Side-chain swaps in a minibinder against an Acidobacteriota HTH protein

The target was a putative transcription regulator with an HTH domain, from Acidobacteriota.

Target sequence: MEKMAVKAINKAAYGRLLLRTLPCLIETEEENGRVVAFLEKLDTRGDLTAEEEKLAELLTLLVRQFEDTHYQLGEASPVEALRAFMEFRSLRQRDLIPVFGASSVVSDVLNGKRSISKTHARKLAEFFHASISHFI

Starting minibinder sequence: MNEGMSEEELIEFAAEVIREISAEAGNLKELIRALRKELRKLRREGAHPAILRYIKTFIRPAEAEYERERRRR

Folding the sequences together gives this model.
């Protein structure tokens, strides 16, 4: 019996999903591709059952683990990282004045005229709730 | 291809990709999924590492925020 998207899960329905997907740590690109394809199909529907939502959360964690550990890329420069974090939060330069102290300092940093000090990098990490390594 | 582009031009290309996807996403979960899908596509197509790196760098704060939202519930 299929329920609406409610908080409780049906064990039999969840068990059938597990049998179809056989969730395990992802070890290969082919395996990751199959899990991603399954997640994309669920997303396209947009009307997931509670069981599908729970499974999708698990599979998403496994995919992220694989991709973060198997597709290591070089690090963005501190300024590139700052611009990306600002874009994510839709911040303007004025919003960083509390971090840098003055609008001219913010502007100089973003335009590459001034490097990010270790003190400012710590403040940015706190402000964005992110690793200081992005900013040094 | 991205051959011959300066690093600044590559970052602007990546930023435009992010903006296009962000305009279509309805929520944070959908945004993260769409960006990771695009990152996978661009990697398969041989996109310049600077493009891939910038998109991944944008995904990090989005994922951190999504995890914070989930824990507050």
């Amino acid at each position: 019996m299929e329920k609406m998207a409610v908080k409780a899960i049906n064990k039999a329905a969840y068990g059938r999903l597990l049998l179809r997907t056989l969730p395990c740590l992802i070890e290969t690109e082919e395996e990751n591709g199959r899990v991603v394809a399954f997640l994309e199909k669920l997303d396209t529907r947009g009307d997931l059952t509670a069981e599908e939502e729970k499974l999708a959360e698990l599979l998403t964690l496994l995919v992220r683990q694989f991709e973060d550990t198997h597709y290591q890329l070089g690090e963005a420069s501190p300024v590139e990282a700052l611009r990306a974090f600002m874009e994510f939060r839709s911040l303007r330069q004025r919003d960083l004045i509390p971090v840098f102290g003055a609008s001219s300092v913010v502007s100089d940093v973003l335009n590459g005229k001034r490097s990010i000090s270790k003190t400012h990098a710590r403040k940015l990490a706190e402000f964005f709730h992110a690793s200081i390594s992005h900013f040094i | 291809m991205n051959e011959g582009m300066s690093e600044e031009e590559l970052i602007e290309f990546a930023a435009e990709v992010i903006r296009e996807i962000s305009a279509e996403a309805g929520n944070l979960k959908e945004l993260i999924r769409a960006l990771r899908k695009e990152l996978r596509k661009l990697r398969r197509e041989g996109a310049h590492p600077a493009i891939l790196r910038y998109i991944k760098t944008f995904i990090r704060p989005a994922e951190a925020e999504y995890e914070r939202e989930r824990r507050r519930r």

Nothing was measured in the lab: all structures were predicted, and each effect was judged from the computed interface.

The first variant, P49E/Y54F, changed the binder's third helix, where Pro49 had no stable target contact and Tyr54 lay against target Ala84. The pair was predicted to improve binding, and the variant became the parent for further swaps. Glu49 found no lasting partner, while Phe54 touched target Arg83 as well as Ala84. A ring without a hydroxyl may suit that patch, although neither swap was tested alone.

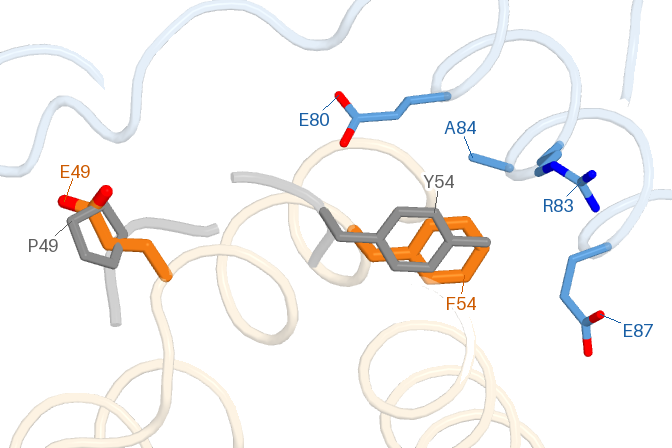
Y54F and P49E near target Glu80, Arg83, Ala84 and Glu87, with old side chains in gray, new ones in orange and target residues in blue. These views use one predicted model apiece and draw its polar contacts as dashes; the description keeps to bonds found in a majority of the models.

L52V shortened a binder leucine that rested on target Leu73. Computed binding was essentially unchanged, and the parent was kept. Val52 still reached Leu73, suggesting that either aliphatic side chain could serve.

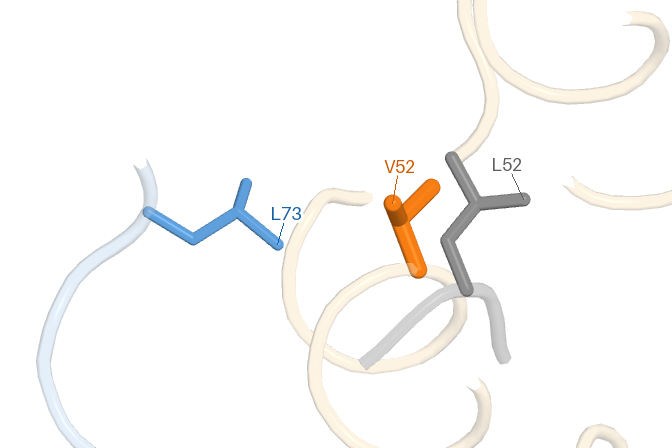
L52V beside target Leu73.

In R53K/R70N, binder Arg53 had touched target Leu73 and Ala76 and formed a salt bridge with Glu80, whereas binder Arg70 had no consistent partner. The variant was predicted to be deleterious and was dropped. Lys53 kept Leu73 and Glu80 and hydrogen-bonded to the backbone of target Glu75, but lost Ala76; Asn70 remained free. Arginine's broader end group may supply packing that lysine cannot, though a role for position 70 was not excluded.

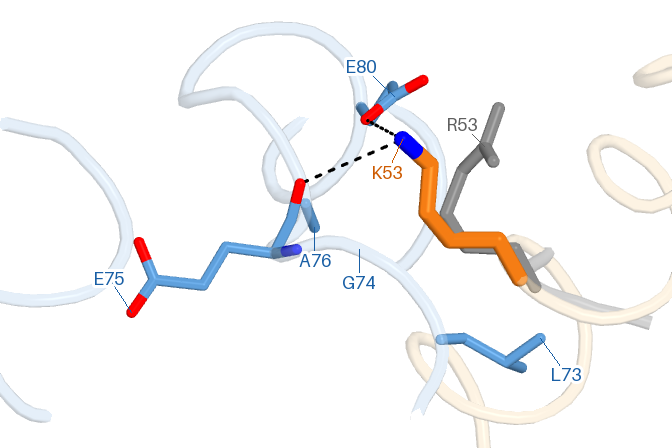
R53K with target residues Leu73 to Ala76 and Glu80.

R53Y/A62Y replaced the same arginine along with binder Ala62, which sat against target Phe88. Computed binding fell sharply. The binder could not be placed reliably, so the new contacts were unknown. Loss of the Glu80 salt bridge and crowding at Phe88 were both plausible causes.

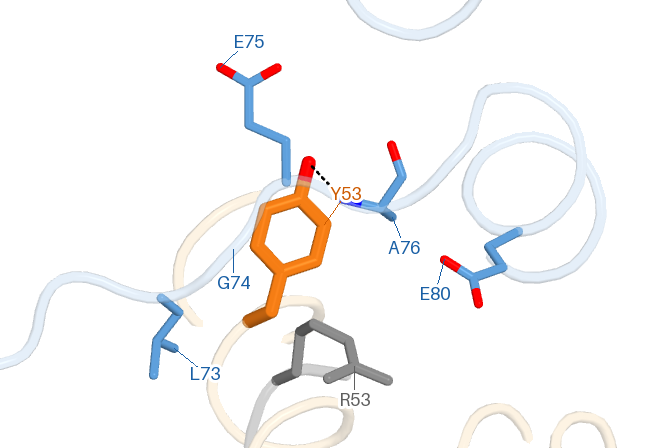
R53Y with target Leu73, Glu75, Ala76 and Glu80.

F58D/R73W altered binder Phe58, which lay against target Glu87 and Phe88, and the binder's terminal Arg73, which only grazed target Lys3 and Met4. This was predicted to impair binding severely, and no dependable binding mode emerged. Trading a ring for a carboxylate beside acidic Glu87 and nonpolar Phe88 seemed the likelier cause, but the swaps were not separated.

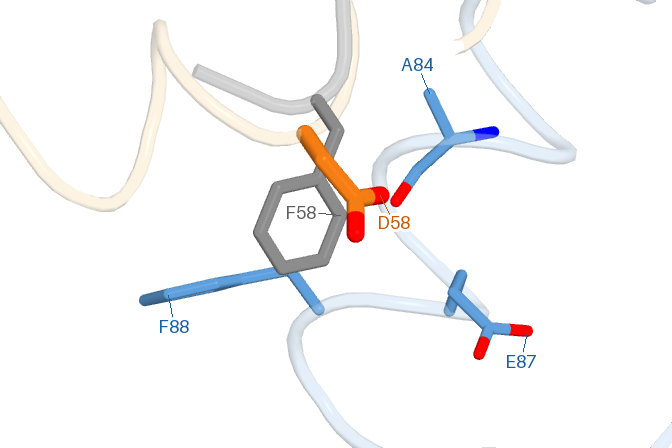
F58D overlaid on the parent's pose, with target Ala84, Glu87 and Phe88.

The next variant was E7D/R40H/R43Y/L52Y. Binder Glu7 had been near the like-charged target Glu80, and binder Arg40 had touched target Val36 and paired with Glu67. Binder Arg43 and Leu52 had rested on target Tyr71 and Leu73, respectively. Computed binding went down. His40 turned to target Glu29 and Gly33, Tyr43 added contacts with target Glu29 and the His70 backbone, and Asp7 and Tyr52 kept the old neighbours. The salt bridges from position 40 to Glu67 and from binder Arg36 to target Asp68 disappeared, which may have outweighed the gains.

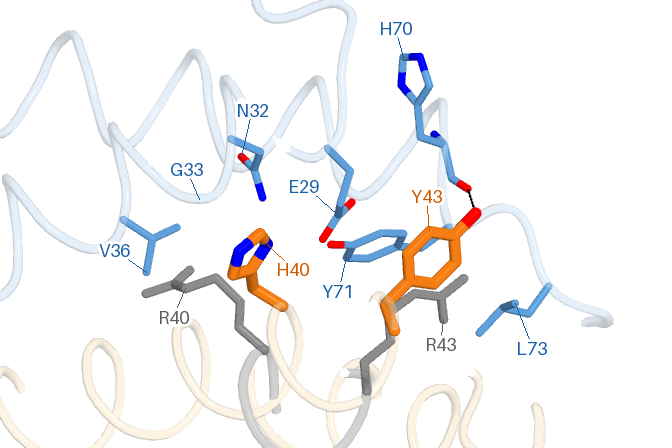
R40H and R43Y among target Glu29, Gly33, Val36, His70 and Tyr71.

F54Q exchanged the binder ring lying on target Arg83 and Ala84 for an amide. The swap was predicted to impair binding, so Phe54 stayed. Gln54 made no persistent contact, the binder shifted, and its Arg19 lost a salt bridge to target Glu87. The ring probably helped to seat the binder on this target helix.

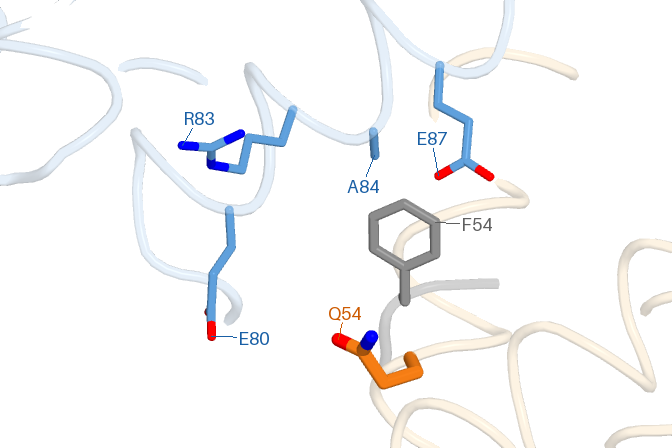
F54Q with target Glu80, Arg83, Ala84 and Glu87.

E8D shortened a glutamate in the binder's first helix that only brushed target Arg83. It was predicted to be beneficial and was carried forward. Asp8 formed a salt bridge with Arg83, presumably because the shorter side chain held its carboxylate in a better position.

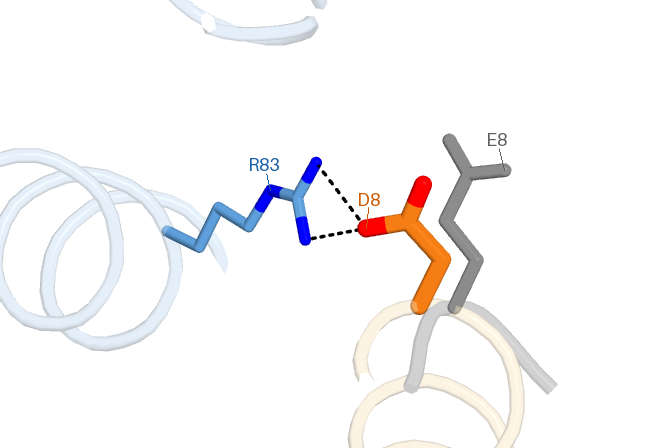
E8D beside target Arg83.

E49D/R53F/A62Y/E63D changed the binder's third helix. Its Glu49 had hydrogen-bonded to the backbone of target Gly74, and its Arg53 had run along target Leu73 to Ala76 and paired with Glu80. Binder Ala62 and Glu63 had touched target Phe88 and Arg64, respectively. The combination was predicted to be strongly deleterious and gave no trustworthy complex. Like R53Y/A62Y, it put rings at both 53 and 62, implicating one or both without distinguishing them.

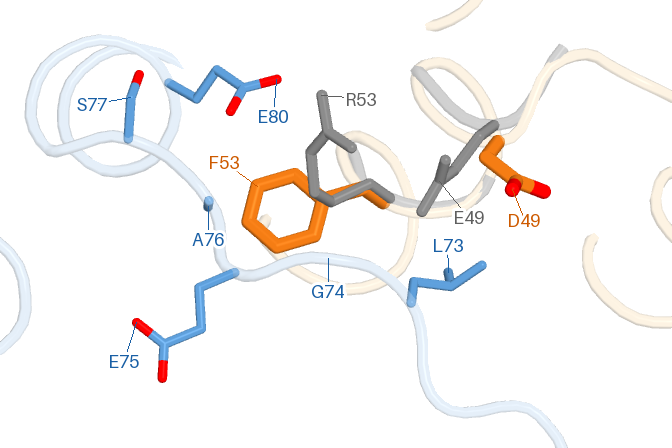
R53F and E49D overlaid on the parent's pose, with target Leu73 to Ser77 and Glu80.

P61I replaced a proline within the binder's third helix that contacted target Phe85 and Phe88. Computed binding rose markedly, making this the new parent. Ile61 touched both rings and also target Ala84. Elsewhere, binder Ile11 reached target Arg83, and binder Arg43 hydrogen-bonded to target Tyr71. Isoleucine probably filled the hydrophobic patch more fully while restoring a backbone NH to the helix.

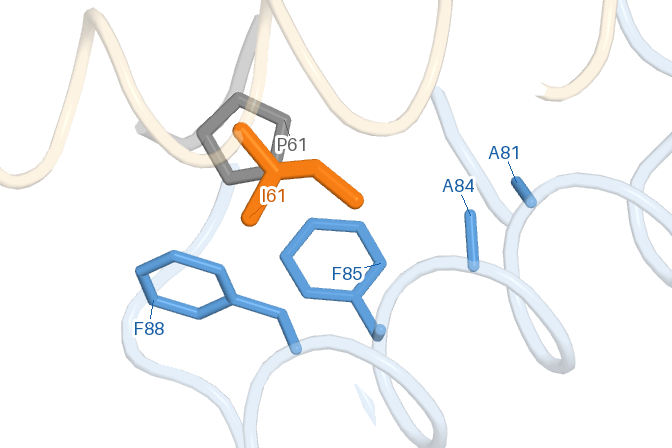
P61I among target Ala81, Ala84, Phe85 and Phe88.

F58Y added a hydroxyl to the binder ring on target Glu87 and Phe88. The swap was predicted to be neutral, and the parent stood. Tyr58 made the same contacts, consistent with the ring being the important feature.

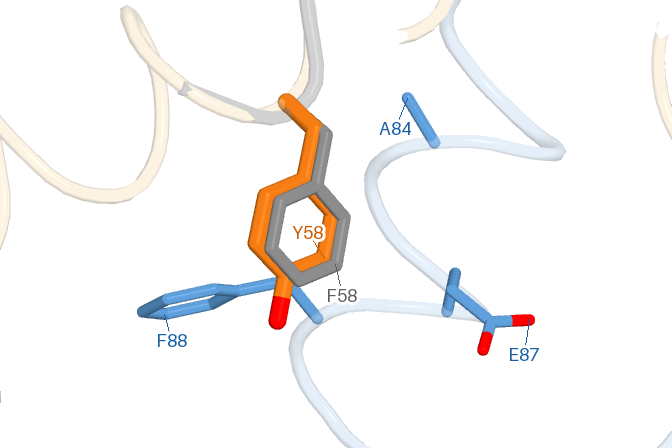
F58Y with target Ala84, Glu87 and Phe88.

R68K changed a binder arginine lying close to the similarly charged target Arg89. Computed binding hardly moved, and the swap was not adopted. Lys68 avoided Arg89 and skimmed target His129, but hydrogen bonds to target Tyr71 and the Leu73 backbone were lost elsewhere. Any relief of repulsion was apparently small or offset.

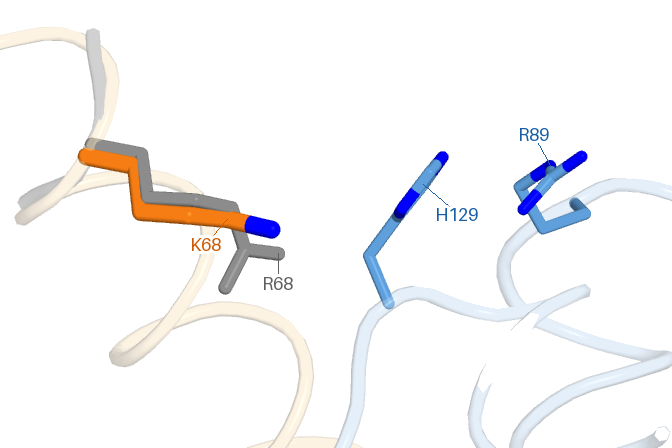
R68K near target Arg89 and His129.

R73Q altered the binder's last residue, which in this parent lightly touched target Met1 and Glu2. It was predicted to leave binding about the same and was not kept. Gln73 merely grazed target Lys3, suggesting that this end contributed little.

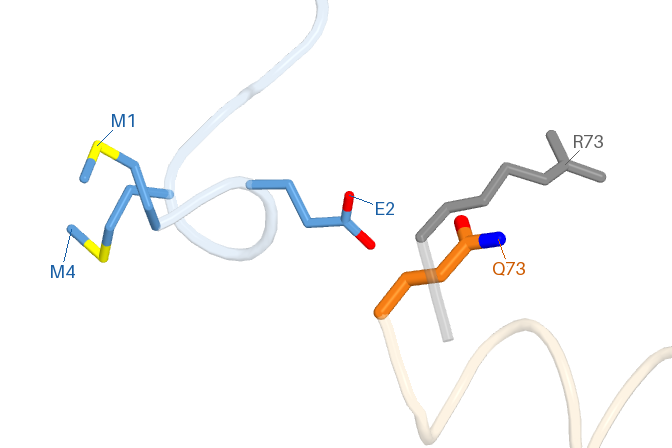
R73Q near target Met1, Glu2 and Met4.

R60Q removed the charge from a binder residue paired with target Asp68. The predicted effect was neutral, leaving the parent unchanged. Gln60 had no regular partner, so the salt bridge appeared dispensable, perhaps because binder Lys56 also engaged Asp68.

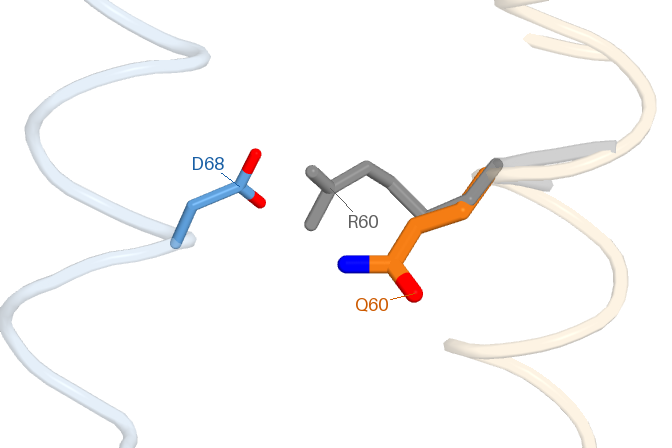
R60Q beside target Asp68.

E63P replaced a binder glutamate that now formed a salt bridge with target Arg64. Computed binding declined. Pro63 made no sustained contact, binder Leu28 and Ile61 came away from target Phe88, and binder Thr57 left target Ala84. Besides removing the ion pair, proline probably distorted the third helix and loosened the hydrophobic contacts.

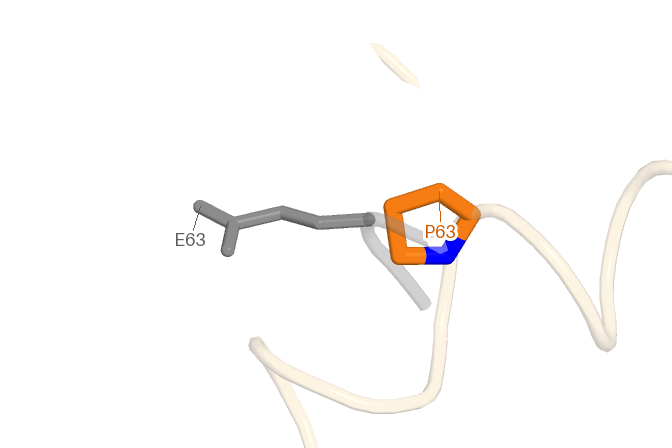
E63P, with the parent binder overlaid on the variant's pose.

In S22R/K56L/F58Y/R60Q, binder Ser22 had lacked a stable contact, while binder Lys56 had lain against target Asp68 and Leu73. Both Lys56 and binder Arg60 had paired with Asp68, and binder Phe58 had covered target Glu87 and Phe88. The set was predicted to improve binding and became the parent. Arg22 formed a salt bridge with Glu87 and a hydrogen bond to its backbone. Leu56 and Tyr58 preserved the earlier packing, and Gln60 hydrogen-bonded to Asp68. Because F58Y and R60Q had each been neutral alone, S22R or K56L was the likelier source of the gain, though a joint effect remained possible.

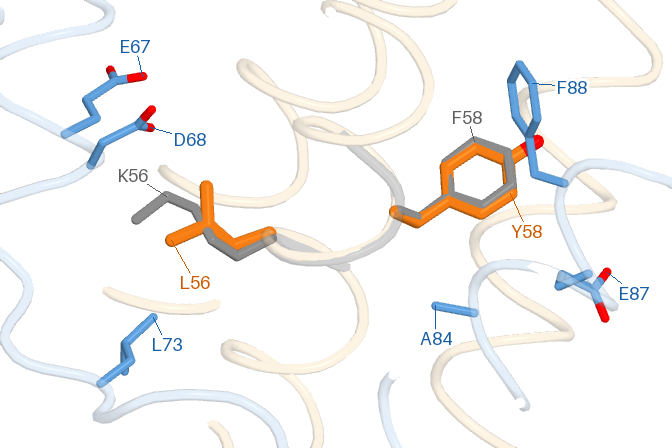
K56L and F58Y with target Asp68, Leu73, Glu87 and Phe88.

E7F/R40P/E49A/R70K involved all three binder helices. Binder Glu7 had sat near target Glu80, and binder Arg40 had touched target Val36 and paired with Glu67. Binder Glu49 had rested on target Leu73, and binder Arg70 had just reached target Glu57. Together the swaps were predicted to be deleterious. Phe7 settled against target Glu80 and Arg83, and Lys70 paired with Glu57, but Pro40 and Ala49 kept only glancing contacts. As in the His40 variant, the salt bridges from position 40 to Glu67 and from binder Arg36 to target Asp68 were lost. That loss, with a proline in the second helix, was a plausible but unisolated cause.

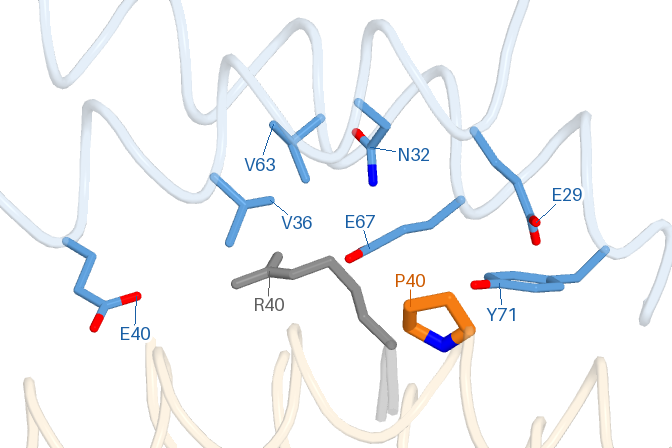
R40P among target Glu29, Val36, Glu67 and Tyr71.

The best design overall carried E8D/S22R/P49E/Y54F/K56L/F58Y/R60Q/P61I. Its computed binding was far better than that of the starting design, and its interface was predicted with confidence.

Final sequence: MNEGMSEDELIEFAAEVIREIRAEAGNLKELIRALRKELRKLRREGAHEAILRFILTYIQIAEAEYERERRRR

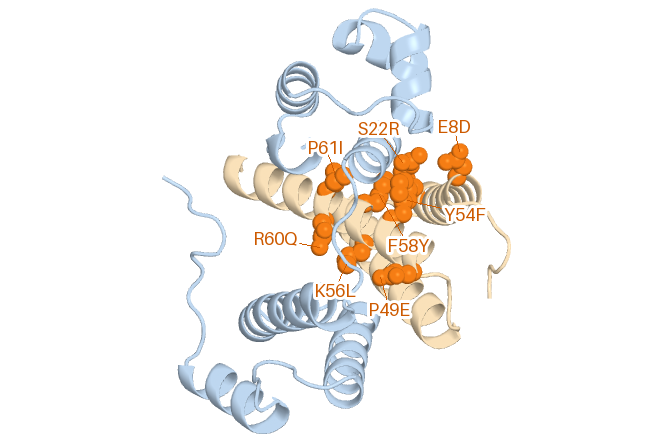
The final complex, with the target in pale blue, the binder in pale orange and side chains that differ from the start as orange spheres.

Overall, the predictions favored a binder that covered target Ala84, Phe85 and Phe88 with nonpolar side chains. On the binder this meant isoleucine at 61, the largest gain from a single swap, a ring at 54, and phenylalanine or tyrosine at 58, with Leu28 and a small Ala62 alongside. Target Leu73 accepted leucine or valine at binder position 52 and also met leucine at 56.

Around these patches, the favored designs matched the target's charges: binder Asp8 faced target Arg83, and binder arginines faced target Glu87 (from 19 and 22), Glu67 and Asp68 (from 36, with 40 also on Glu67) and Glu80 (from 53). Of these, only Asp8 was tested alone. Binder positions 60, 68 and 73 tolerated the mild polar swaps tried singly. The predictions argued against glutamine at 54 and proline at 63 and, less certainly because the swaps came in groups, against aspartate at 58, tyrosine at 62 and replacing Arg40 or Arg53.